# Substitutions in an antibody Fv designed against PilH

The target is the twitching motility response regulator PilH from Gammaproteobacteria.

Target sequence: MARILIVDDSPSQLMGIRRIVEKLGHQALTAEDGQAGVEAAKRELPDLILMDVVMPNLNGFQATRSITRDPATKHIPVVLVTTKDQDTDRVWGMRQGAKAYLTKPFSEVELSDTIVRTIGDQAPPAAE

Starting Fv, with heavy (HC) and light (LC) chains each numbered sequentially: VH: QVQLQESGPGLVKPSETLSLTCTVSGFSISATFLHWVRQAPGKGLEWLGVILGSGLKDYNTPFTSRLTISVDTSKNQFSLKLSSVTAADTAVYYCAREEFTLDEHWGQGTLVTVSS VL: EIVLTQSPDFQSVTPKEKVTITCRASQSVDIFLHWYQQKPDQSPKLLIKHASTLMSGIPSRFSGSGSGTDFTLTINSLEAEDAATYYCQQVMTPTLTFGQGTKLEIK

A model of the two together, with the target as the first chain:
């Protein structure tokens, strides 16, 4: 069971992603814009963030950069979930520190596979 | 230790393809970004593009029609090809690493002269 | 494309003096601006990232300041080995751009 923060300014998108997250047995946390997402990441310290890109004011690239630059939150894996699908957008998203980039529209299987793959892909583990 | 080394022919004829290799060691190429940057003699720095170990890449707009950047993970190598070169492409070419948790590292650079 | 304009293009300076180099961006780059030093026949060396963060191993006489569109690199008490060309670079947008460079020479 993990705590997954979903950041999206679309209520229907939030609900759809939340349903999948909860179906997988995880706790869903939500934020409705990029700034609220950054604040929730600091407050809640989730195990994973699903970050929409196209949002007003603070977009998902900017929000991801803020999270990955901050020592308090940089360990949290961020998956960008977005309609932006050009190679330039994908490269830019990964350069902000995202662990994965999932293009809308996506299937439930695609989202669940991405969540499983990235939950164990937090900050590099200490050498054993 | 992190090392990057550019290599390739120092002389290329006009209209031909410039081809360079950056050989890397001391880090995982799957978790990093490799940039190509050039500097014409006596001039400033010009960014060419970036590639990930997965092969995902992005190019500076003026070069999108002539530039190909690629990766060979089995050889720890990144490659650059620039087609249809002219004297304006004469420069020192650098590869440089970008990584989220480490400082940026540059190769020593290799001069390529485009001359007939 | 974000254009970075440095000032001055060239400066001849006396050791021990304070040197100030400026970089102006055509639009805001927030704090996402880097400073590089390049000595003759060498690759660029990162001095300062994100406007003001001094890289490990760089002497404390180097400092950076600014945000938005106006940035400054300062060398307090110049040393002879600081003779080099200095570049700003913005990392705000996917397409990276550099300033035209500022060449410092020792008098």
């Amino acid at each position: 069971m993990a705590r997954i923060l979903i950041v999206d300014d679309s209520p229907s998108q939030l609900m759809g992603i939340r349903r999948i997250v909860e179906k997988l047995g995880h706790q869903a946390l939500t934020a409705e814009d990029g700034q609220a997402g950054v604040e929730a990441a600091k407050r809640e310290l989730p195990d994973l963030i699903l970050m929409d890109v196209v949002m007003p004011n603070l977009n998902g690239f900017q929000a991801t950069r803020s999270i990955t630059r901050d020592p308090a939150t940089k360990h949290i894996p961020v998956v960008l979930v977005t309609t932006k699908d050009q190679d330039t957008d994908r490269v830019w998203g990964m350069r902000q520190g995202a662990k994965a980039y999932l293009t809308k529209p996506f299937s439930e299987v695609e989202l669940s596979d991405t969540i499983v793959r990235t939950i164990g892909d937090q900050a590099p583990p200490a050498a054993e | 230790q992190v090392q990057l080394q550019e290599s390739g022919p120092g002389l290329v004829k006009p209209s031909e393809t410039l081809s360079l290799t950056c050989t890397v060691s001391g880090f995982s190429i799957s978790a990093t970004f490799l940039h190509w940057v050039r500097q014409a003699p006596g001039k400033g720095l010009e960014w060419l593009g970036v590639i990930l170990g997965s092969g995902l890449k992005d190019y500076n707009t003026p070069f999108t029609s002539r530039l190909t950047i690629s990766v060979d993970t089995s050889k720890n190598q990144f490659s650059l090809k620039l087609s249809s070169v002219t004297a304006a492409d004469t420069a020192v070419y650098y590869c440089a690493r970008e990584e989220f948790t480490l400082d940026e590292h540059w190769g020593q650079g290799t001069l390529v002269t485009v001359s007939s | 494309e974000i254009v970075l304009t440095q000032s001055p293009d060239f400066q001849s300076v006396t050791p021990k003096e304070k040197v100030t180099i400026t970089c102006r961006a055509s639009q805001s780059v927030d704090i996402f601006l880097h400073w590089y030093q390049q000595k003759p026949d060498q690759s660029p060396k990162l001095l300062i990232k994100h406007a003001s963060t001094l890289m490990s191993g760089i002497p404390s006489r180097f400092s950076g300041s600014g945000s938005g569109t106006d940035f400054t690199l300062t060398i307090n008490s110049l040393e002879a080995e600081d003779a080099a060309t200095y570049y700003c670079q913005q990392v705000m947008t996917p397409t990276l751009t550099f300033g035209q460079g500022t060449k410092l020479e020792i008098k």

All structures and outcomes described here are computational predictions, and none has been confirmed by experiment.

## 1. LC P94F/L96D

Both substitutions fall in CDR-L3, where LC P94 rests against target W92 and forms a backbone hydrogen bond to target R95, which LC L96 only grazes. On a quick pass, the pair seems to hurt predicted binding severely, and the starting design remains the current lead. The variant cannot be placed reliably on the target. Losing proline may loosen the loop, or aspartate may be poorly accommodated, but the two effects cannot be separated.

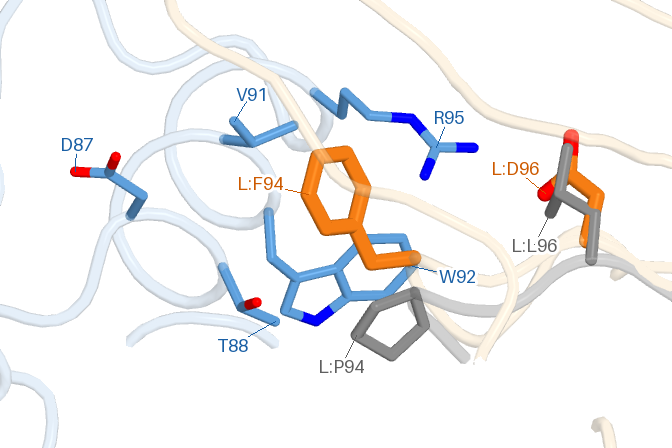
LC P94F/L96D overlaid on the earlier pose near target D87, T88, V91, W92 and R95, with old side chains gray, new ones orange and target residues blue. Each close-up shows one of several predicted models, with close polar atoms joined by dashes; the description keeps to bonds found in a majority of the models.

## 2. HC F33V

HC F33, in CDR-H1, lies against target M94 and R95. The HC F33V variant's predicted engagement with the target fades sharply, and phenylalanine is retained. No dependable binding geometry emerges. A short, branched valine probably cannot reproduce the fit of a flat ring against these long side chains.

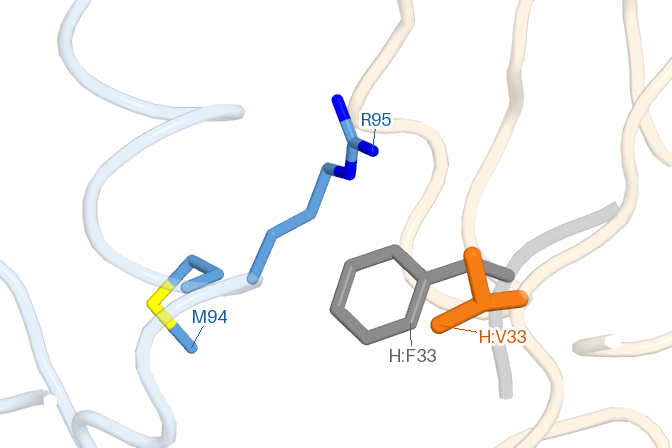
HC F33V overlaid on the earlier pose, with target M94 and R95.

## 3. HC L52F

HC L52, in CDR-H2, contacts target M94. HC L52F leaves the binder's modelled hold far looser than that of the current lead, so leucine stays. The resulting pose is uncertain. Because both residues are hydrophobic, the likely difficulty is the larger size and more rigid shape of phenylalanine.

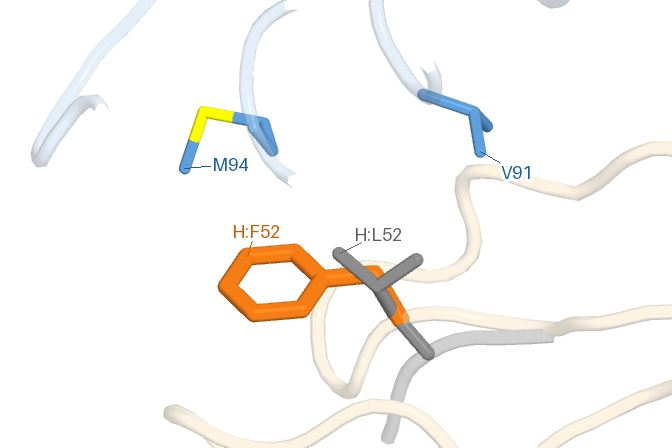
HC L52F with target V91 and M94.

## 4. HC V50N

HC V50, also in CDR-H2, makes only marginal contact with target V91. Variant HC V50N is predicted to be strongly affinity-lowering and is set aside. It has no trustworthy pose, and so slight an original contact does not explain the loss. A polar amide may be unsuited to a position that could support the neighboring hydrophobic side chains.

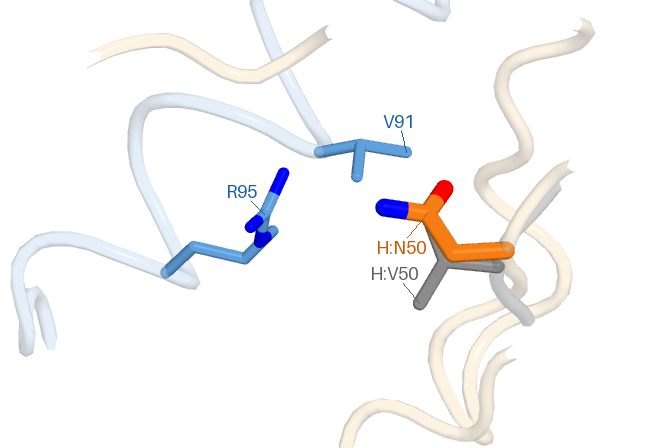
HC V50N overlaid on the earlier pose, with target V91 and R95.

## 5. HC T101D

HC T101, in CDR-H3, has no consistent contact with the target. At first look, HC T101D seems to help predicted binding, and the variant becomes the current lead. The new aspartate brushes target R69. No salt bridge is evident, so the gain may reflect a more diffuse attraction between the carboxylate and the positively charged arginine.

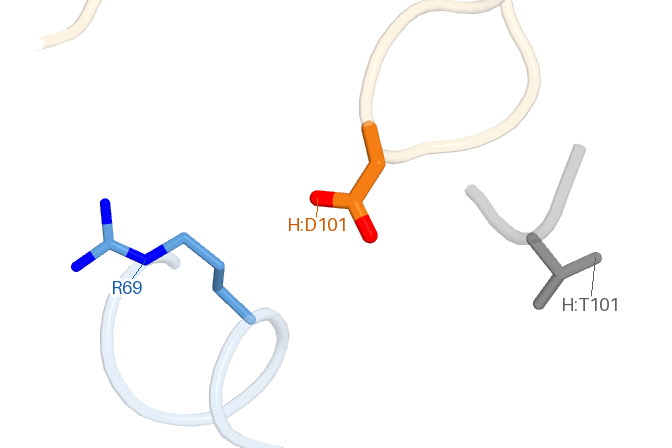
HC T101D near target R69, with the previous binder overlaid on the new pose.

## 6. HC L56R

In the current lead, HC L56 of CDR-H2 sits against target R90 and V91. With HC L56R, engagement is expected to weaken greatly, and leucine is kept. The prediction settles on no reliable arrangement. Leucine probably suits the nonpolar surface of target V91 and the hydrocarbon stem of target R90, whereas arginine brings a polar tip that target R90 could also repel.

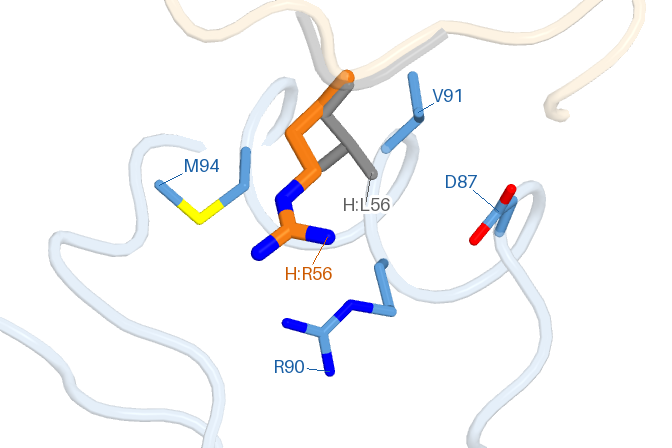
HC L56R overlaid on the earlier pose, with target D87, R90, V91 and M94.

## 7. HC F33Y

HC F33Y adds a hydroxyl to the CDR-H1 ring that meets target M94 and R95. It leaves the predicted hold much looser than in the current lead and is not adopted. Tyrosine keeps both contacts and adds a hydrogen bond to the backbone of target M94, so the contacts do not account for the result. One possibility is that removing water from the hydroxyl and fitting it into the interface costs more than the bond returns.

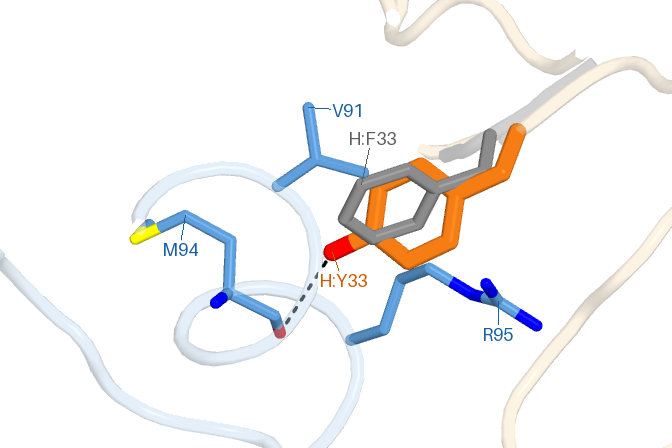
HC F33Y with target V91, M94 and R95.

## 8. HC V50N/L56H

This variant alters CDR-H2 at HC V50, which skims target V91, and HC L56, which leans on target R90 and V91. The prediction classes it as strongly affinity-lowering, and the current lead stands. Its placement on the target is unresolved. HC V50N alone produces a large loss in variant 4 and may suffice here, so the effect of histidine remains unknown.

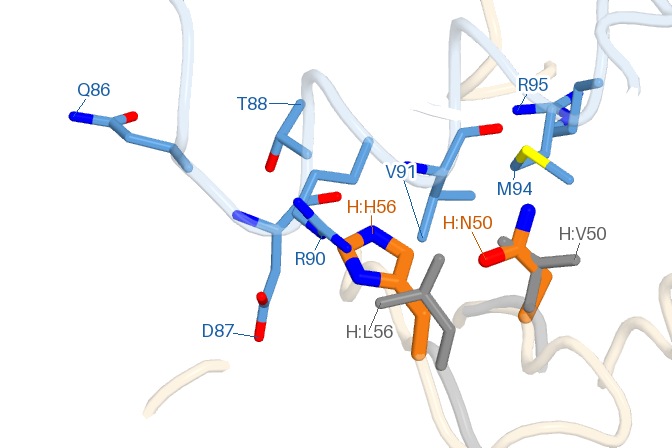
HC V50N/L56H overlaid on the earlier pose, with target Q86, D87, T88, R90, V91, M94 and R95.

## 9. HC K57Y/E98Q

HC K57, in CDR-H2, lightly touches target D87 and V91, while HC E98, in CDR-H3, lies along target R95 and forms a salt bridge with it. HC K57Y/E98Q seems to hurt computed binding badly, and neither substitution is kept.

HC Y57 makes only glancing contact with target D87, T88 and V91, and HC Q98 has no lasting target contact. Elsewhere, HC L56 parts from target V91, and target T88 loses its hydrogen bond to HC D58 and its packing with LC P94. Removal of the salt bridge is a plausible cause, since glutamine lacks glutamate's charge, but no variant isolates it.

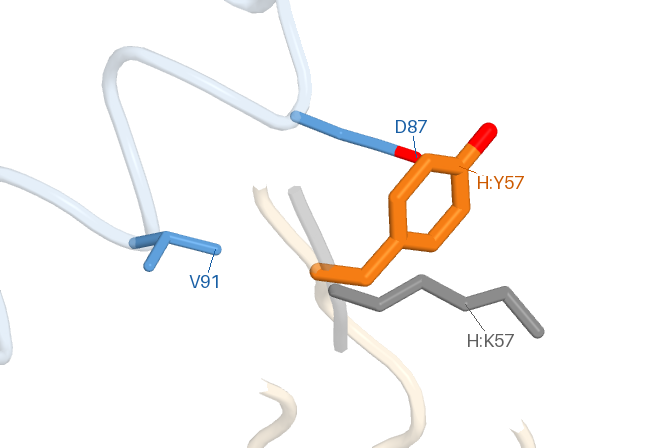
HC K57Y with target D87 and V91.

## 10. HC L56R/LC F32D

HC L56 adjoins target R90 and V91, and LC F32, in CDR-L1, lies against target R65 and R69. The HC L56R/LC F32D variant's modelled engagement falls steeply, leaving the current lead in place. No credible pose is obtained. Since HC L56R is very unfavorable by itself, this result cannot show whether aspartate can replace the ring beside the target arginines.

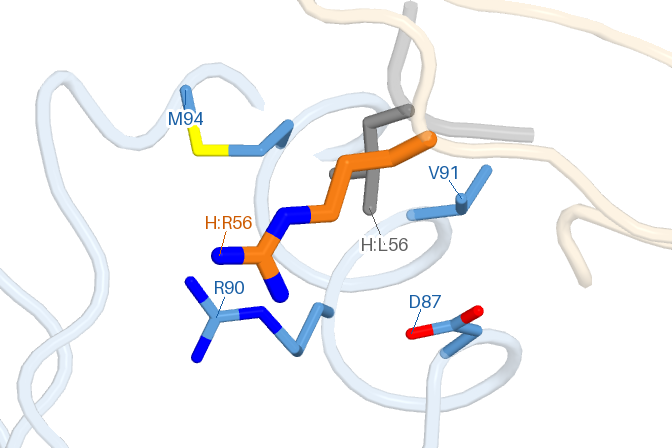
HC L56R overlaid on the earlier pose, with target D87, R90, V91 and M94.

## 11. HC F100E/LC M92N

HC F100, in CDR-H3, rests on target G97, and LC M92, in CDR-L3, makes faint contact with target Q62, R65 and W92. HC F100E/LC M92N leaves the predicted hold tighter, and both substitutions join HC T101D in the current lead.

HC E100 lies against target R69 and forms a backbone hydrogen bond with it. LC N92 hydrogen-bonds to target R65, while the backbone bond from LC V91 to that arginine disappears. Acidic and polar side chains probably complement this basic region better than the hydrophobic ones they replace, although neither substitution can be credited separately.

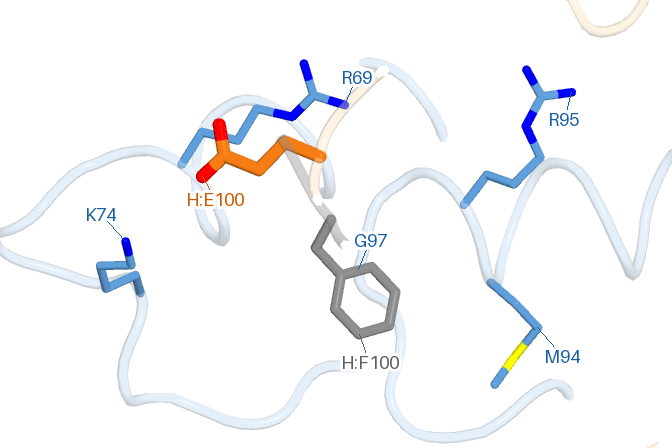
HC F100E with target R69, K74, M94, R95 and G97.

## 12. HC F33E

HC F33E puts an acid in place of the CDR-H1 ring that contacts target M94 and R95. The variant is computed to be strongly affinity-lowering and is dropped. Glutamate stays against target R95 and forms a salt bridge with it, but loses target M94. HC V50 gains packing with target R95 as HC E98 loses it, and HC L56 separates from target R90 and V91. The added charge pair apparently cannot compensate for the disrupted hydrophobic fit.

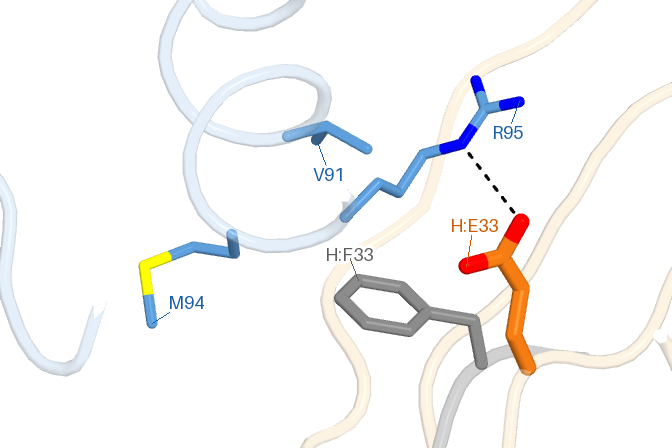
HC F33E with target V91, M94 and R95.

## 13. HC A31G

HC A31, in CDR-H1, makes no persistent contact with the target. HC A31G seems roughly binding-neutral in the prediction and is not carried forward. Glycine also lacks a regular partner, which suggests that the alanine methyl group contributes little to the interface.

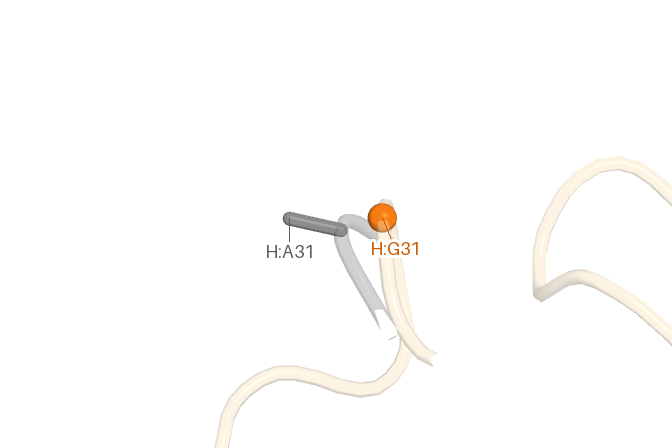
HC A31G, with no target residue near enough to draw.

## 14. HC T32G

The adjacent CDR-H1 residue, HC T32, likewise has no stable target contact. The HC T32G variant's predicted engagement remains about steady, and the current lead is unchanged. Glycine gains no contact, and the loop appears to tolerate the added flexibility, even directly beside the sensitive HC F33.

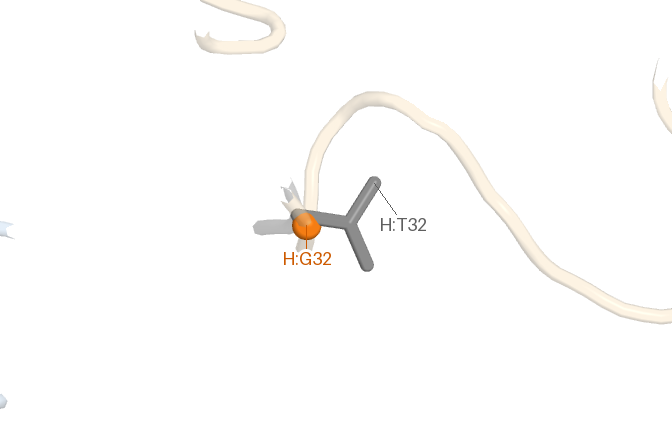
HC T32G, with no target residue within drawing range.

## 15. HC D103F

HC D103, in CDR-H3, has no sustained contact with the target. HC D103F tightens the modelled hold relative to the current lead and is adopted. Phenylalanine has no sustained target contact either, but HC E100 gains a salt bridge to target K74 and gives up its backbone hydrogen bond to target R69. The benefit is therefore probably indirect, perhaps arising from a change in loop conformation.

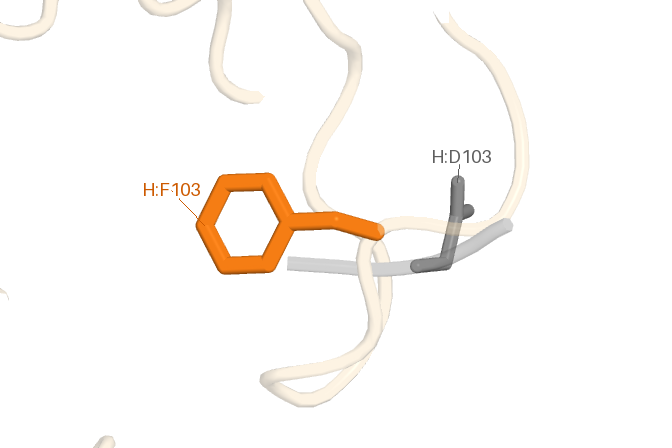
HC D103F, with no target residue close enough to show.

## Final design and what the predictions favor

The best design overall is variant 15, which carries HC F100E/T101D/D103F and LC M92N. Its predicted binding is far better than that of the starting design, and its interface is modelled with confidence.

Final sequences: VH: QVQLQESGPGLVKPSETLSLTCTVSGFSISATFLHWVRQAPGKGLEWLGVILGSGLKDYNTPFTSRLTISVDTSKNQFSLKLSSVTAADTAVYYCAREEEDLFEHWGQGTLVTVSS VL: EIVLTQSPDFQSVTPKEKVTITCRASQSVDIFLHWYQQKPDQSPKLLIKHASTLMSGIPSRFSGSGSGTDFTLTINSLEAEDAATYYCQQVNTPTLTFGQGTKLEIK

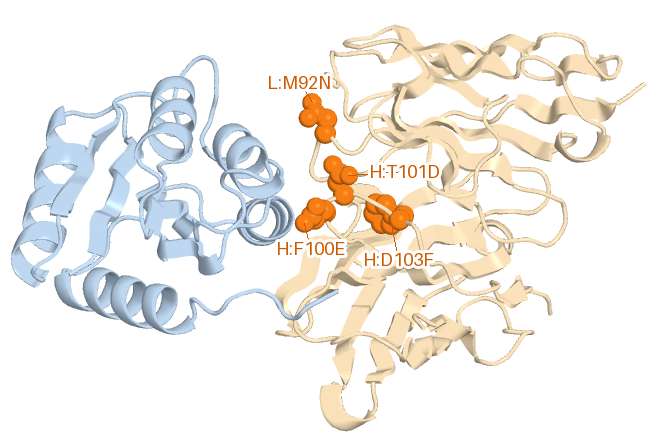
The whole final complex, with the target pale blue, the binder pale orange and side chains that differ from the start as orange spheres.

The predictions favor closely fitted hydrophobic side chains against the helical surface from target T88 to R95. Phenylalanine at HC 33 covers target M94 and R95, leucine at HC 52 meets target V91 and M94, and leucine at HC 56 meets target R90 and V91. Around them, HC E98 forms a salt bridge with target R95, HC D58 hydrogen-bonds to target T88, and LC P94 contacts target T88 and W92 while making a backbone hydrogen bond to target R95. These acids and the proline appear worth preserving, although none is tested alone.

Near target R65, R69 and K74, the predictions favor acidic residues at HC 100 and 101 and a hydrogen-bonding asparagine at LC 92, with HC 100 and LC 92 supported only as a pair. LC F32 remains against target R65, and phenylalanine at HC 103 seems to help indirectly.

The predictions disfavor shrinking, hydroxylating or charging HC F33, and placing phenylalanine at HC 52, asparagine at HC 50 or arginine at HC 56. Trimming HC A31 or T32 to glycine makes little difference. Overall, they favor adding polar contacts in the basic region while leaving the hydrophobic core intact, since at HC 33 even an extra hydrogen bond or salt bridge accompanies a large predicted loss.